Q: How can a binder grip a site where small hydrophobic side chains lie among charged glutamates and arginines? That is the problem on this mostly helical surface of N-formylglutamate deformylase.

The target sequence is: MTLPWLTITRGEAPLLVSIPHTGTDLAGLEERLVSPWLGRKDADWWIEKLYDFAAGLGASVVRTAISRTIIDVNRDPSGASLYPGQATTGLCPIETFDGEPLYRDGEAPGADEIAERRAAYFEPYHAALAEELVRLRRAHAKVVLYDCHSIRSVIPRLFPGELPVFNLGTNSGASCDPHLQGLVMEIVAASGESHVVNGRFKGGWITRSLGRPEEGVHALQMELSCRGYMREPLGPVSGDDWPSAYDPEFAAPMRARLKTILRTALDWAREG

The starting 72-residue minibinder is: MTIDGVIELMREAFPGNKELERVMAAAKTEDEKIEASRRFLEKEMGTENGFPARLAMIPLTVAARQYEAARR

The two are predicted to dock like this:
Amino acid sequence: MTLPWLTITRGEAPLLVSIPHTGTDLAGLEERLVSPWLGRKDADWWIEKLYDFAAGLGASVVRTAISRTIIDVNRDPSGASLYPGQATTGLCPIETFDGEPLYRDGEAPGADEIAERRAAYFEPYHAALAEELVRLRRAHAKVVLYDCHSIRSVIPRLFPGELPVFNLGTNSGASCDPHLQGLVMEIVAASGESHVVNGRFKGGWITRSLGRPEEGVHALQMELSCRGYMREPLGPVSGDDWPSAYDPEFAAPMRARLKTILRTALDWAREG
Amino acid sequence: MTIDGVIELMREAFPGNKELERVMAAAKTEDEKIEASRRFLEKEMGTENGFPARLAMIPLTVAARQYEAARR
């Protein structure tokens, strides 16, 4: 029943927070990887710390400790690309964001192993989200699903130039009420930081599969550039300088903005 | 989550559903509960209740797999 890699915090507010990419647990596969650091390199570093105020707002929180390199719970479980025509990583990636091989020669997972990882890690994470959504929807007419993400600011293989600090995804408007999107973007714009809605990051599988505003579930994906809350090298990163340590004082301005965003989403969900 | 836990989740997803209560009252064994749950949800997926049914199918799949693993 309890899975040591899966953290579920229950709250009574109509807000469910998903933290799918902070995991660094390589599921015992370290010896199959070129290095353990490459297996962890593309984590959404420190997002669980940045958002640790969410439970205090009454939110429910679901978080996996499993590295996205083992299996990405924000990808289509069939393996289909979420971003046709763009470079991206798959359900069980074999390369980093920068295109570096993750596995030693001959060690990448085959179809049977991918299915085992899906059953072991993907399905229980999504079952936890579904269970919380059923519970919250019984108690609330509207529930917000907020999917927490971050990524390095400059990854030429994935996008040109420097990514905006705030990248809100609403599945091109399909995953949530447009007034909720507007309220969030007013806060984002007031921050003075660069931003975009439904740009490179429109929402992954969690947003696309669970955002059903006609059913009272309003999903948002927040993809932050890492520079917005942690020290980020200007150029390529290495095991010597990445990840930088989490610094609460450096992160404090972003944390304050995110508190306002989540409280506003809560107020919107509670409003009759 | 156990299969009995999934059944409680289904009651939350389909509050006051008399057909759900009827089929669960008839299911005695774990295998019968799993099958009755799957059939109920598959039927509801074709209705206006499609989304709640899809939500509940996910933990049912996990619970069924856990039950089979524990038997082996």

A: It has to cover nonpolar surface while leaving charges paired or exposed to water. All structures and outcomes here are computed predictions, untested by experiment.

Q: Trial 1 changes the binder with E12S in helix 1 and F51Y in helix 4. What happens?

A: Predicted binding is much stronger, and this becomes the parent sequence for further changes. Y51 keeps the ring's contacts with target L210, R212, E215 and V217, and adds a hydrogen bond to the L210 backbone. E12 rests against target R138, whereas S12 only grazes it and V134. The new hydroxyl on the ring plausibly helps, but neither change is tested alone.

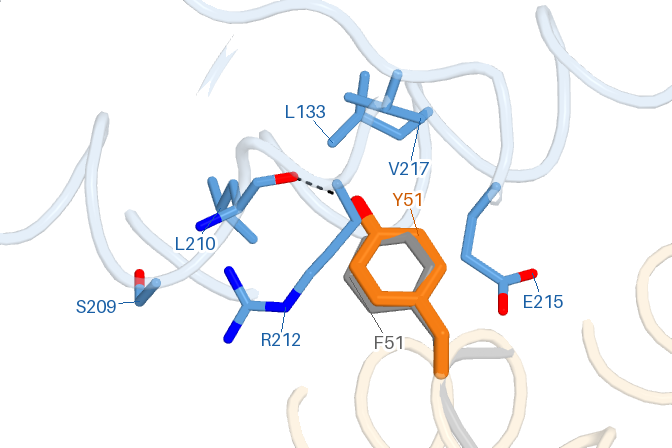
F51Y is shown near target L210 and R212, with the old side chain gray, the new one orange and target residues blue. Here and below, any dashes link polar atoms that lie close in one sampled model; the description keeps to bonds found in a majority of the models.

Q: What about A13F, in helix 1, for trial 2?

A: Predicted affinity decreases sharply. A13 touches target V134, and with phenylalanine the binder cannot be placed reliably. The ring may be too bulky here.

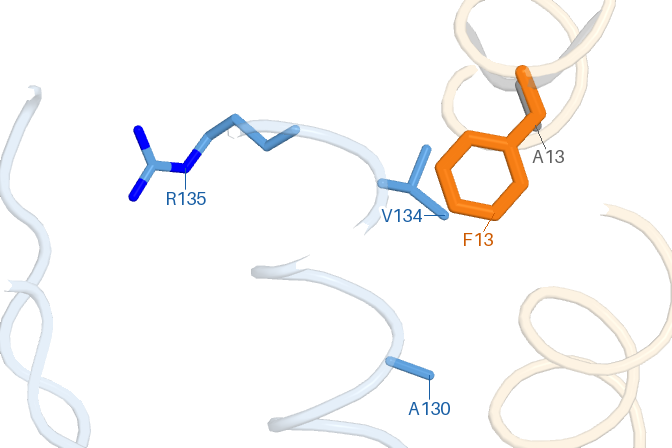
A13F is overlaid on the parent's pose near target V134.

Q: Trial 3 combines R54W and I58K in helix 4.

A: Binding is predicted to be far weaker, with no dependable arrangement of the complex. Tryptophan removes a positive charge near target R212 but adds bulk, while lysine brings charge where isoleucine meets target H126 and A127. Either could be responsible.

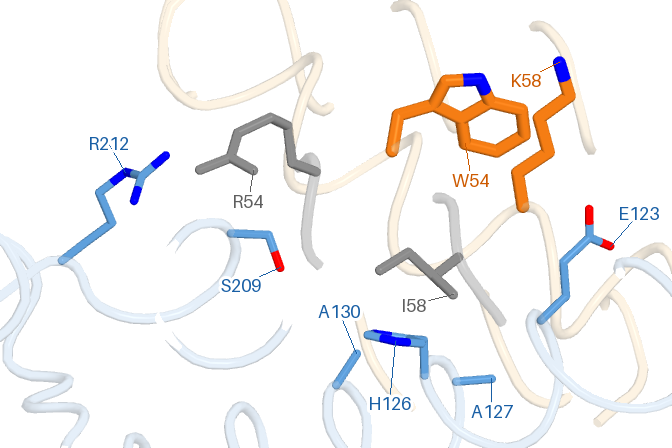
I58K and R54W are overlaid on the parent's pose near target H126, A127 and R212.

Q: And trial 4, with L9H, R54Q and R65M?

A: There is a large decrease in predicted affinity, and the binder's placement is uncertain. In the parent sequence, L9 in helix 1 lies against target E131 and V134, and R65 in helix 4 forms a salt bridge with target E123. Losing that hydrophobic cover and charge pairing may outweigh any repulsion relieved at position 54.

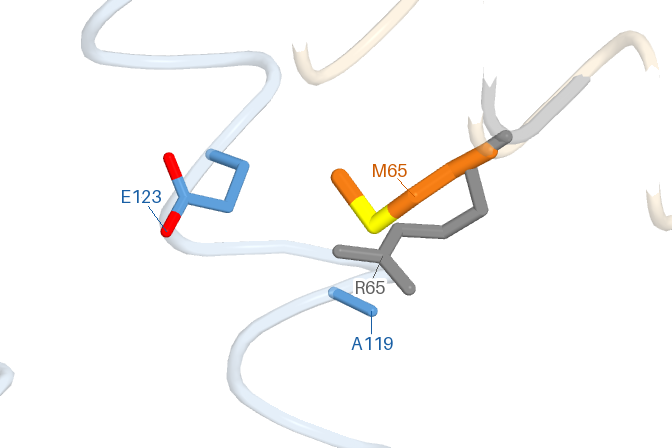
R65M is shown with target A119 and E123.

Q: Trial 5 is L9R alone.

A: Predicted binding is much weaker. No trustworthy complex emerges, but a charged side chain probably substitutes poorly for leucine against target V134, even with E131 nearby.

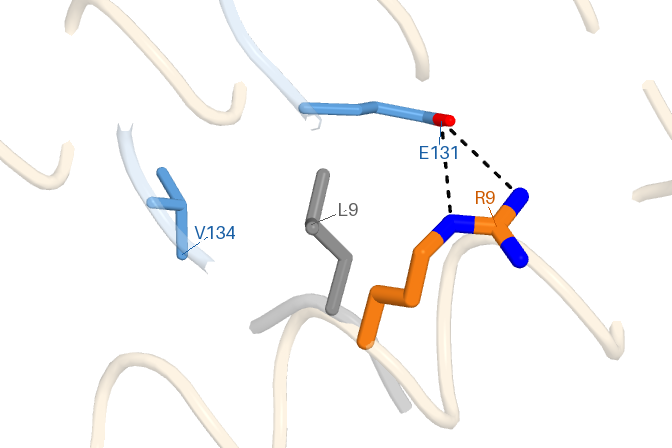
L9R is shown with target E131 and V134.

Q: How do R54E and R65L fare in trial 6?

A: Modelled affinity decreases greatly, leaving the interface unresolved. Glutamate could in principle attract target R212, but leucine cannot keep the salt bridge to target E123. Their separate effects are unknown.

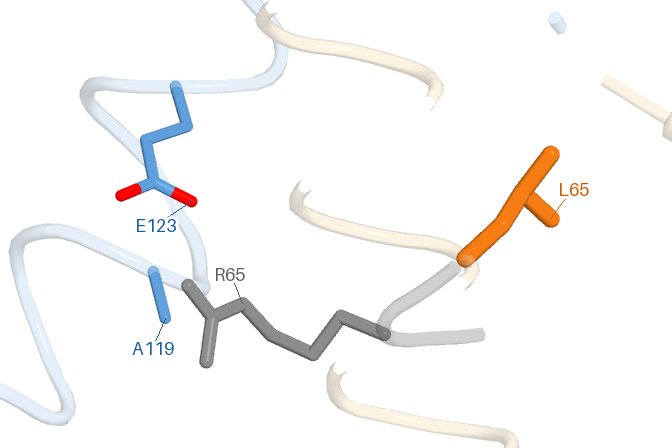
R65L is overlaid on the parent's pose near target A119 and E123.

Q: What does I58M do in trial 7?

A: Predicted affinity increases, so it joins the parent sequence. Methionine keeps isoleucine's contacts with target H126 and A127 and also reaches A130. Binder L55 gains contact with target L133, and binder V62 with target P124. A flexible, unbranched chain seems to fit this helical surface better.

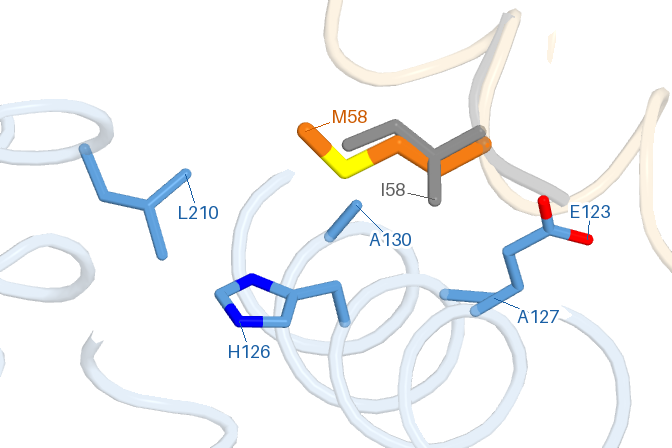
I58M is shown with target H126, A127 and A130.

Q: Trial 8 brings M45R in helix 3, with A56L and P59V in helix 4.

A: Predicted binding is stronger, and all three carry forward. L56 reaches target V134, where alanine has no steady contact. V59 meets target A130 and E131 in place of proline's contact with A127, while position 45 makes no lasting contact either way. Some contacts disappear: binder A13, L55 and M58 lose their hold on target V134, L133 and A127, respectively. Added hydrophobic cover and removal of a helical proline may both help, though neither is isolated.

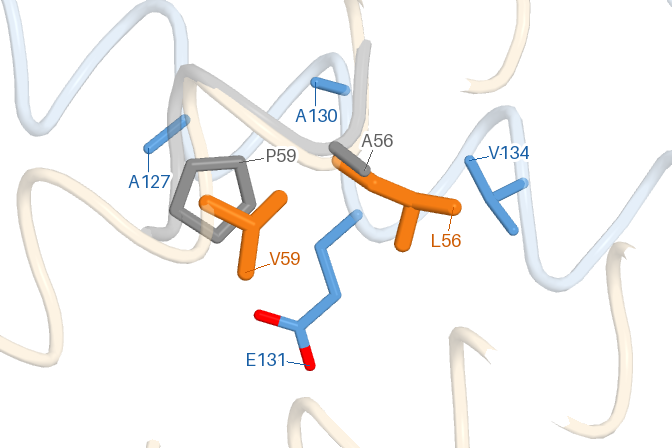
P59V and A56L are shown with target A130, E131 and V134.

Q: Trial 9 pairs E48P in a loop with A70Q in helix 4.

A: Predicted affinity is essentially unchanged, so the parent sequence stays. Either residue at 48 only brushes target E215, and Q70 gains just a glancing contact with target M1. Both positions appear peripheral.

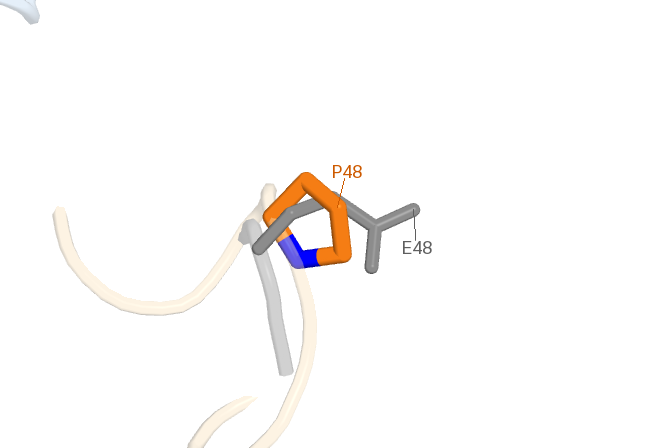
E48P is shown with no target residue close enough to draw.

Q: What follows from A13H, E48K and A70G in trial 10?

A: Binding is predicted to be weaker. H13 grazes target V134, where alanine also grazes R138. K48 still skims target E215, and G70 has no steady partner. These small differences do not explain the result.

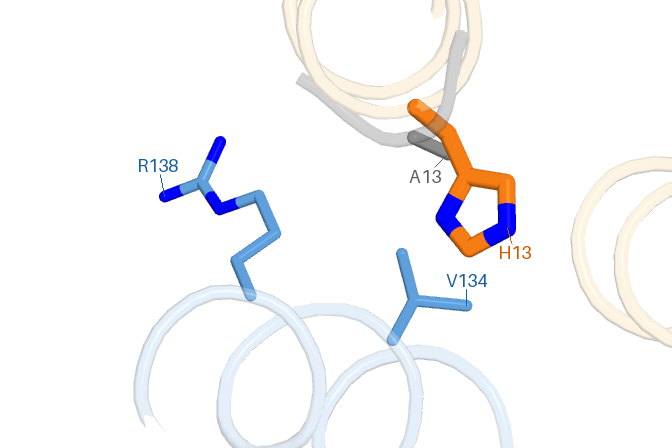
A13H is shown with target V134 and R138.

Q: Trial 11 makes L55R in helix 4.

A: Predicted affinity decreases steeply, and no reliable binding geometry remains. L55 covers target A130 and V134, so arginine probably forces a charge onto a nonpolar patch.

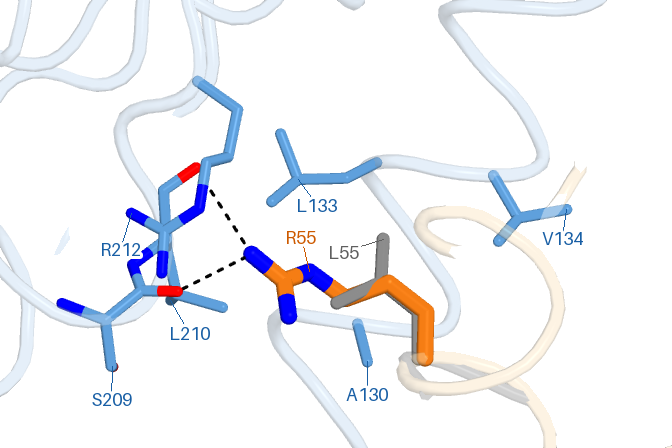
L55R is shown with target A130, L133 and V134.

Q: And A13G, Q66H and A70R in trial 12?

A: Expected binding is far weaker, with the new contacts uncertain. Glycine may loosen helix 1, and histidine may disturb the contact of binder Q66 with target M1. A contribution from R70 cannot be excluded.

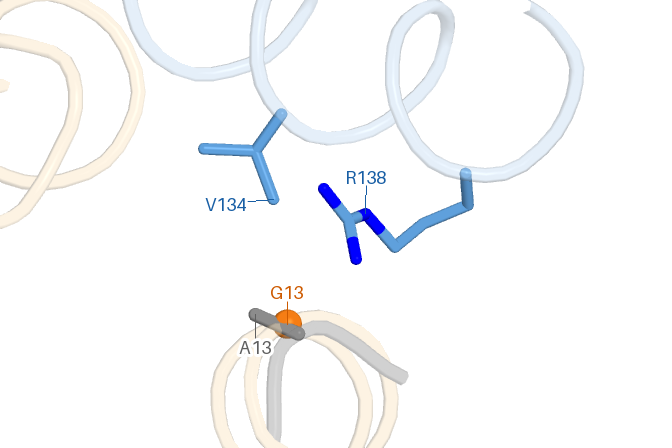
A13G is overlaid on the parent's pose near target V134 and R138.

Q: Trial 13 has L9Y, L56M and Q66D.

A: Computed affinity decreases greatly, and the binder finds no convincing position. Both original leucines touch target V134, with L9 also meeting E131 and R135. Reshaping them may spoil that fit, though aspartate also alters the partner of target M1.

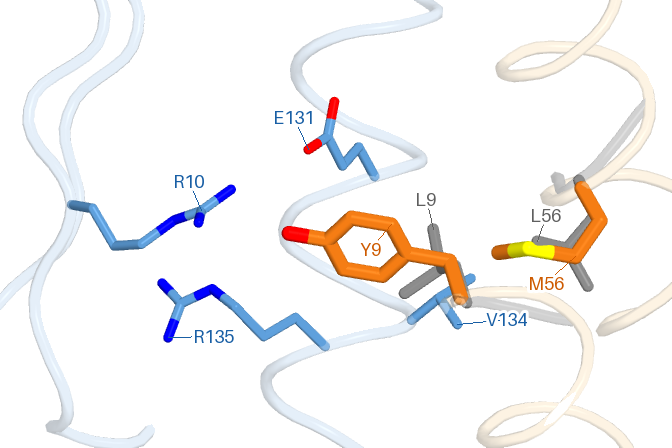
L9Y and L56M are overlaid on the parent's pose near target E131, V134 and R135.

Q: What about L55I and L56E in trial 14?

A: They make predicted binding much weaker, without a credible complex to inspect. Both leucines cover target V134. Isoleucine branches closer to the backbone and glutamate adds charge, so shape, polarity or both could be at fault.

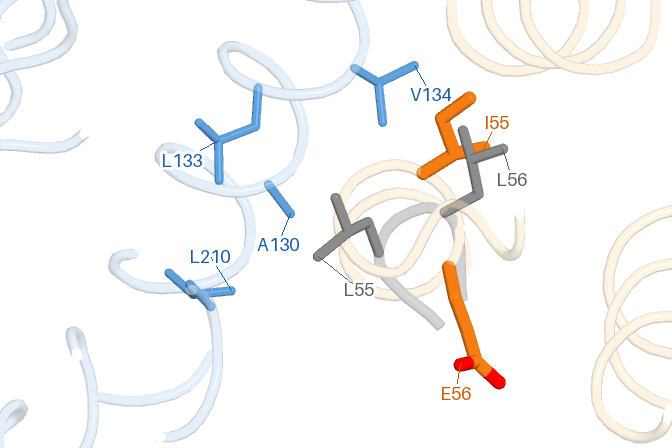
L55I and L56E are overlaid on the parent's pose near target A130 and V134.

Q: Trial 15 puts V59M and V62F into helix 4.

A: A large decrease in predicted affinity follows. M59 adds target A127 to its contacts, but F62 loses target P124. Binder L56 also leaves target V134, and binder R65 loses a hydrogen bond to the target's A119 backbone, gained in trial 8. The larger side chains may prop the helix away.

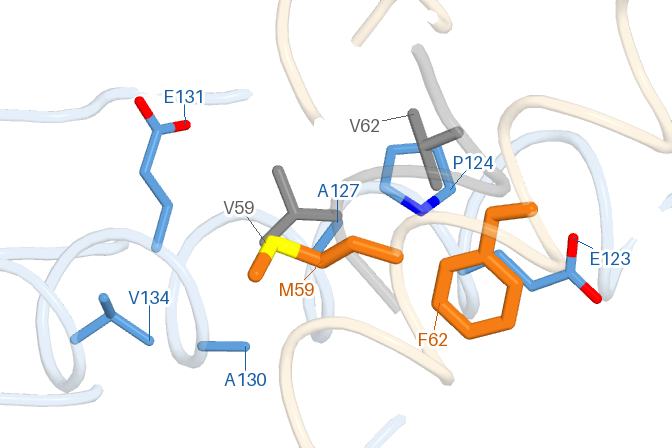
V59M and V62F are shown with target E123, P124, A127 and A130.

Q: How does trial 16 go, with M58L, R65A and Q66F?

A: Modelled binding is far weaker, and the placement is doubtful. Alanine cannot reproduce arginine's side-chain bonding near target A119 and E123. The other changes replace residues touching target H126, A130 and M1, so R65A cannot take sole blame.

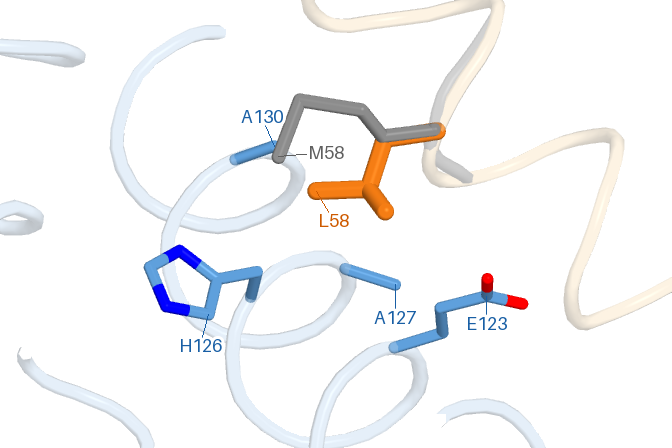
M58L is overlaid on the parent's pose near target H126 and A130.

Q: Trial 17 combines L9F, A13I and M58T.

A: Predicted affinity decreases. F9 keeps target E131 and V134 but loses R135, and T58 trades target A130 for A127. I13 gains contact with target V134, and binder S12 hydrogen-bonds to target R138, but these additions apparently fail to compensate.

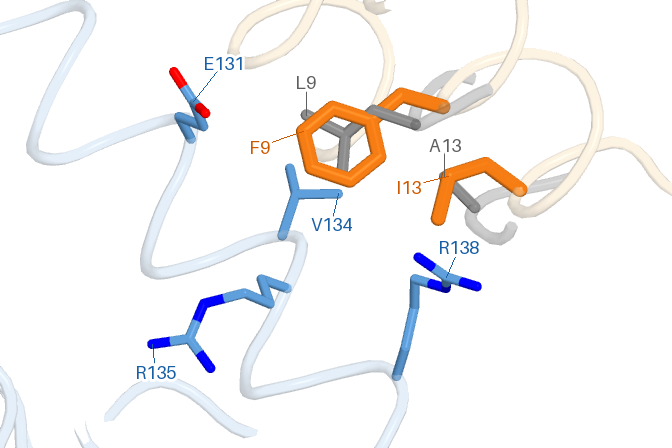
L9F and A13I are shown with target E131, V134, R135 and R138.

Q: Which design is best overall?

A: The one from trial 8, carrying E12S, M45R, F51Y, A56L, I58M and P59V. Its predicted binding is much stronger than the starting design's, and its interface is modelled with confidence.

Its sequence is: MTIDGVIELMRSAFPGNKELERVMAAAKTEDEKIEASRRFLEKERGTENGYPARLLMMVLTVAARQYEAARR

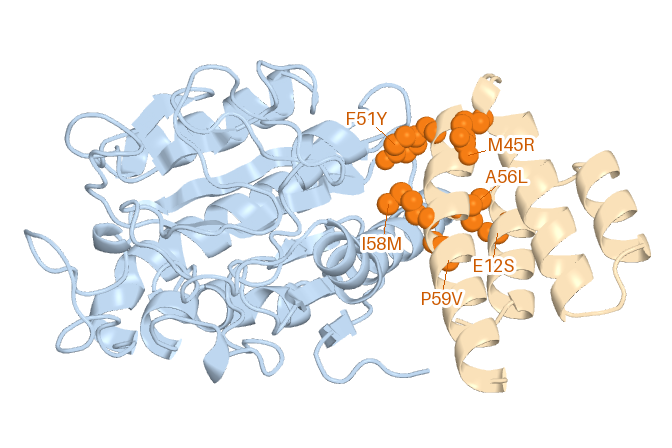
The final complex shows the target in pale blue and the binder in pale orange, with side chains that differ from the start as orange spheres.

Q: What does this target want from a binder?

A: The predictions favor a closely fitted hydrophobic face with polar contacts at its edges. Binder leucines 9, 55 and 56 surround target V134, while flexible M58 and compact V59 and V62 follow the target helix from E123 to E131. At one edge, binder Y51 and R54 hydrogen-bond to the target backbone at L210 and S209, respectively, although R54 sits near the like charge of target R212. At the other, binder R65 pairs with target E123.

They disfavor arginine at binder positions 9 and 55 and phenylalanine at 13. Less certainly, because those changes come in combinations, they also argue against charge at 56 or 58, extra bulk at 59 and 62, and replacing R54 or R65.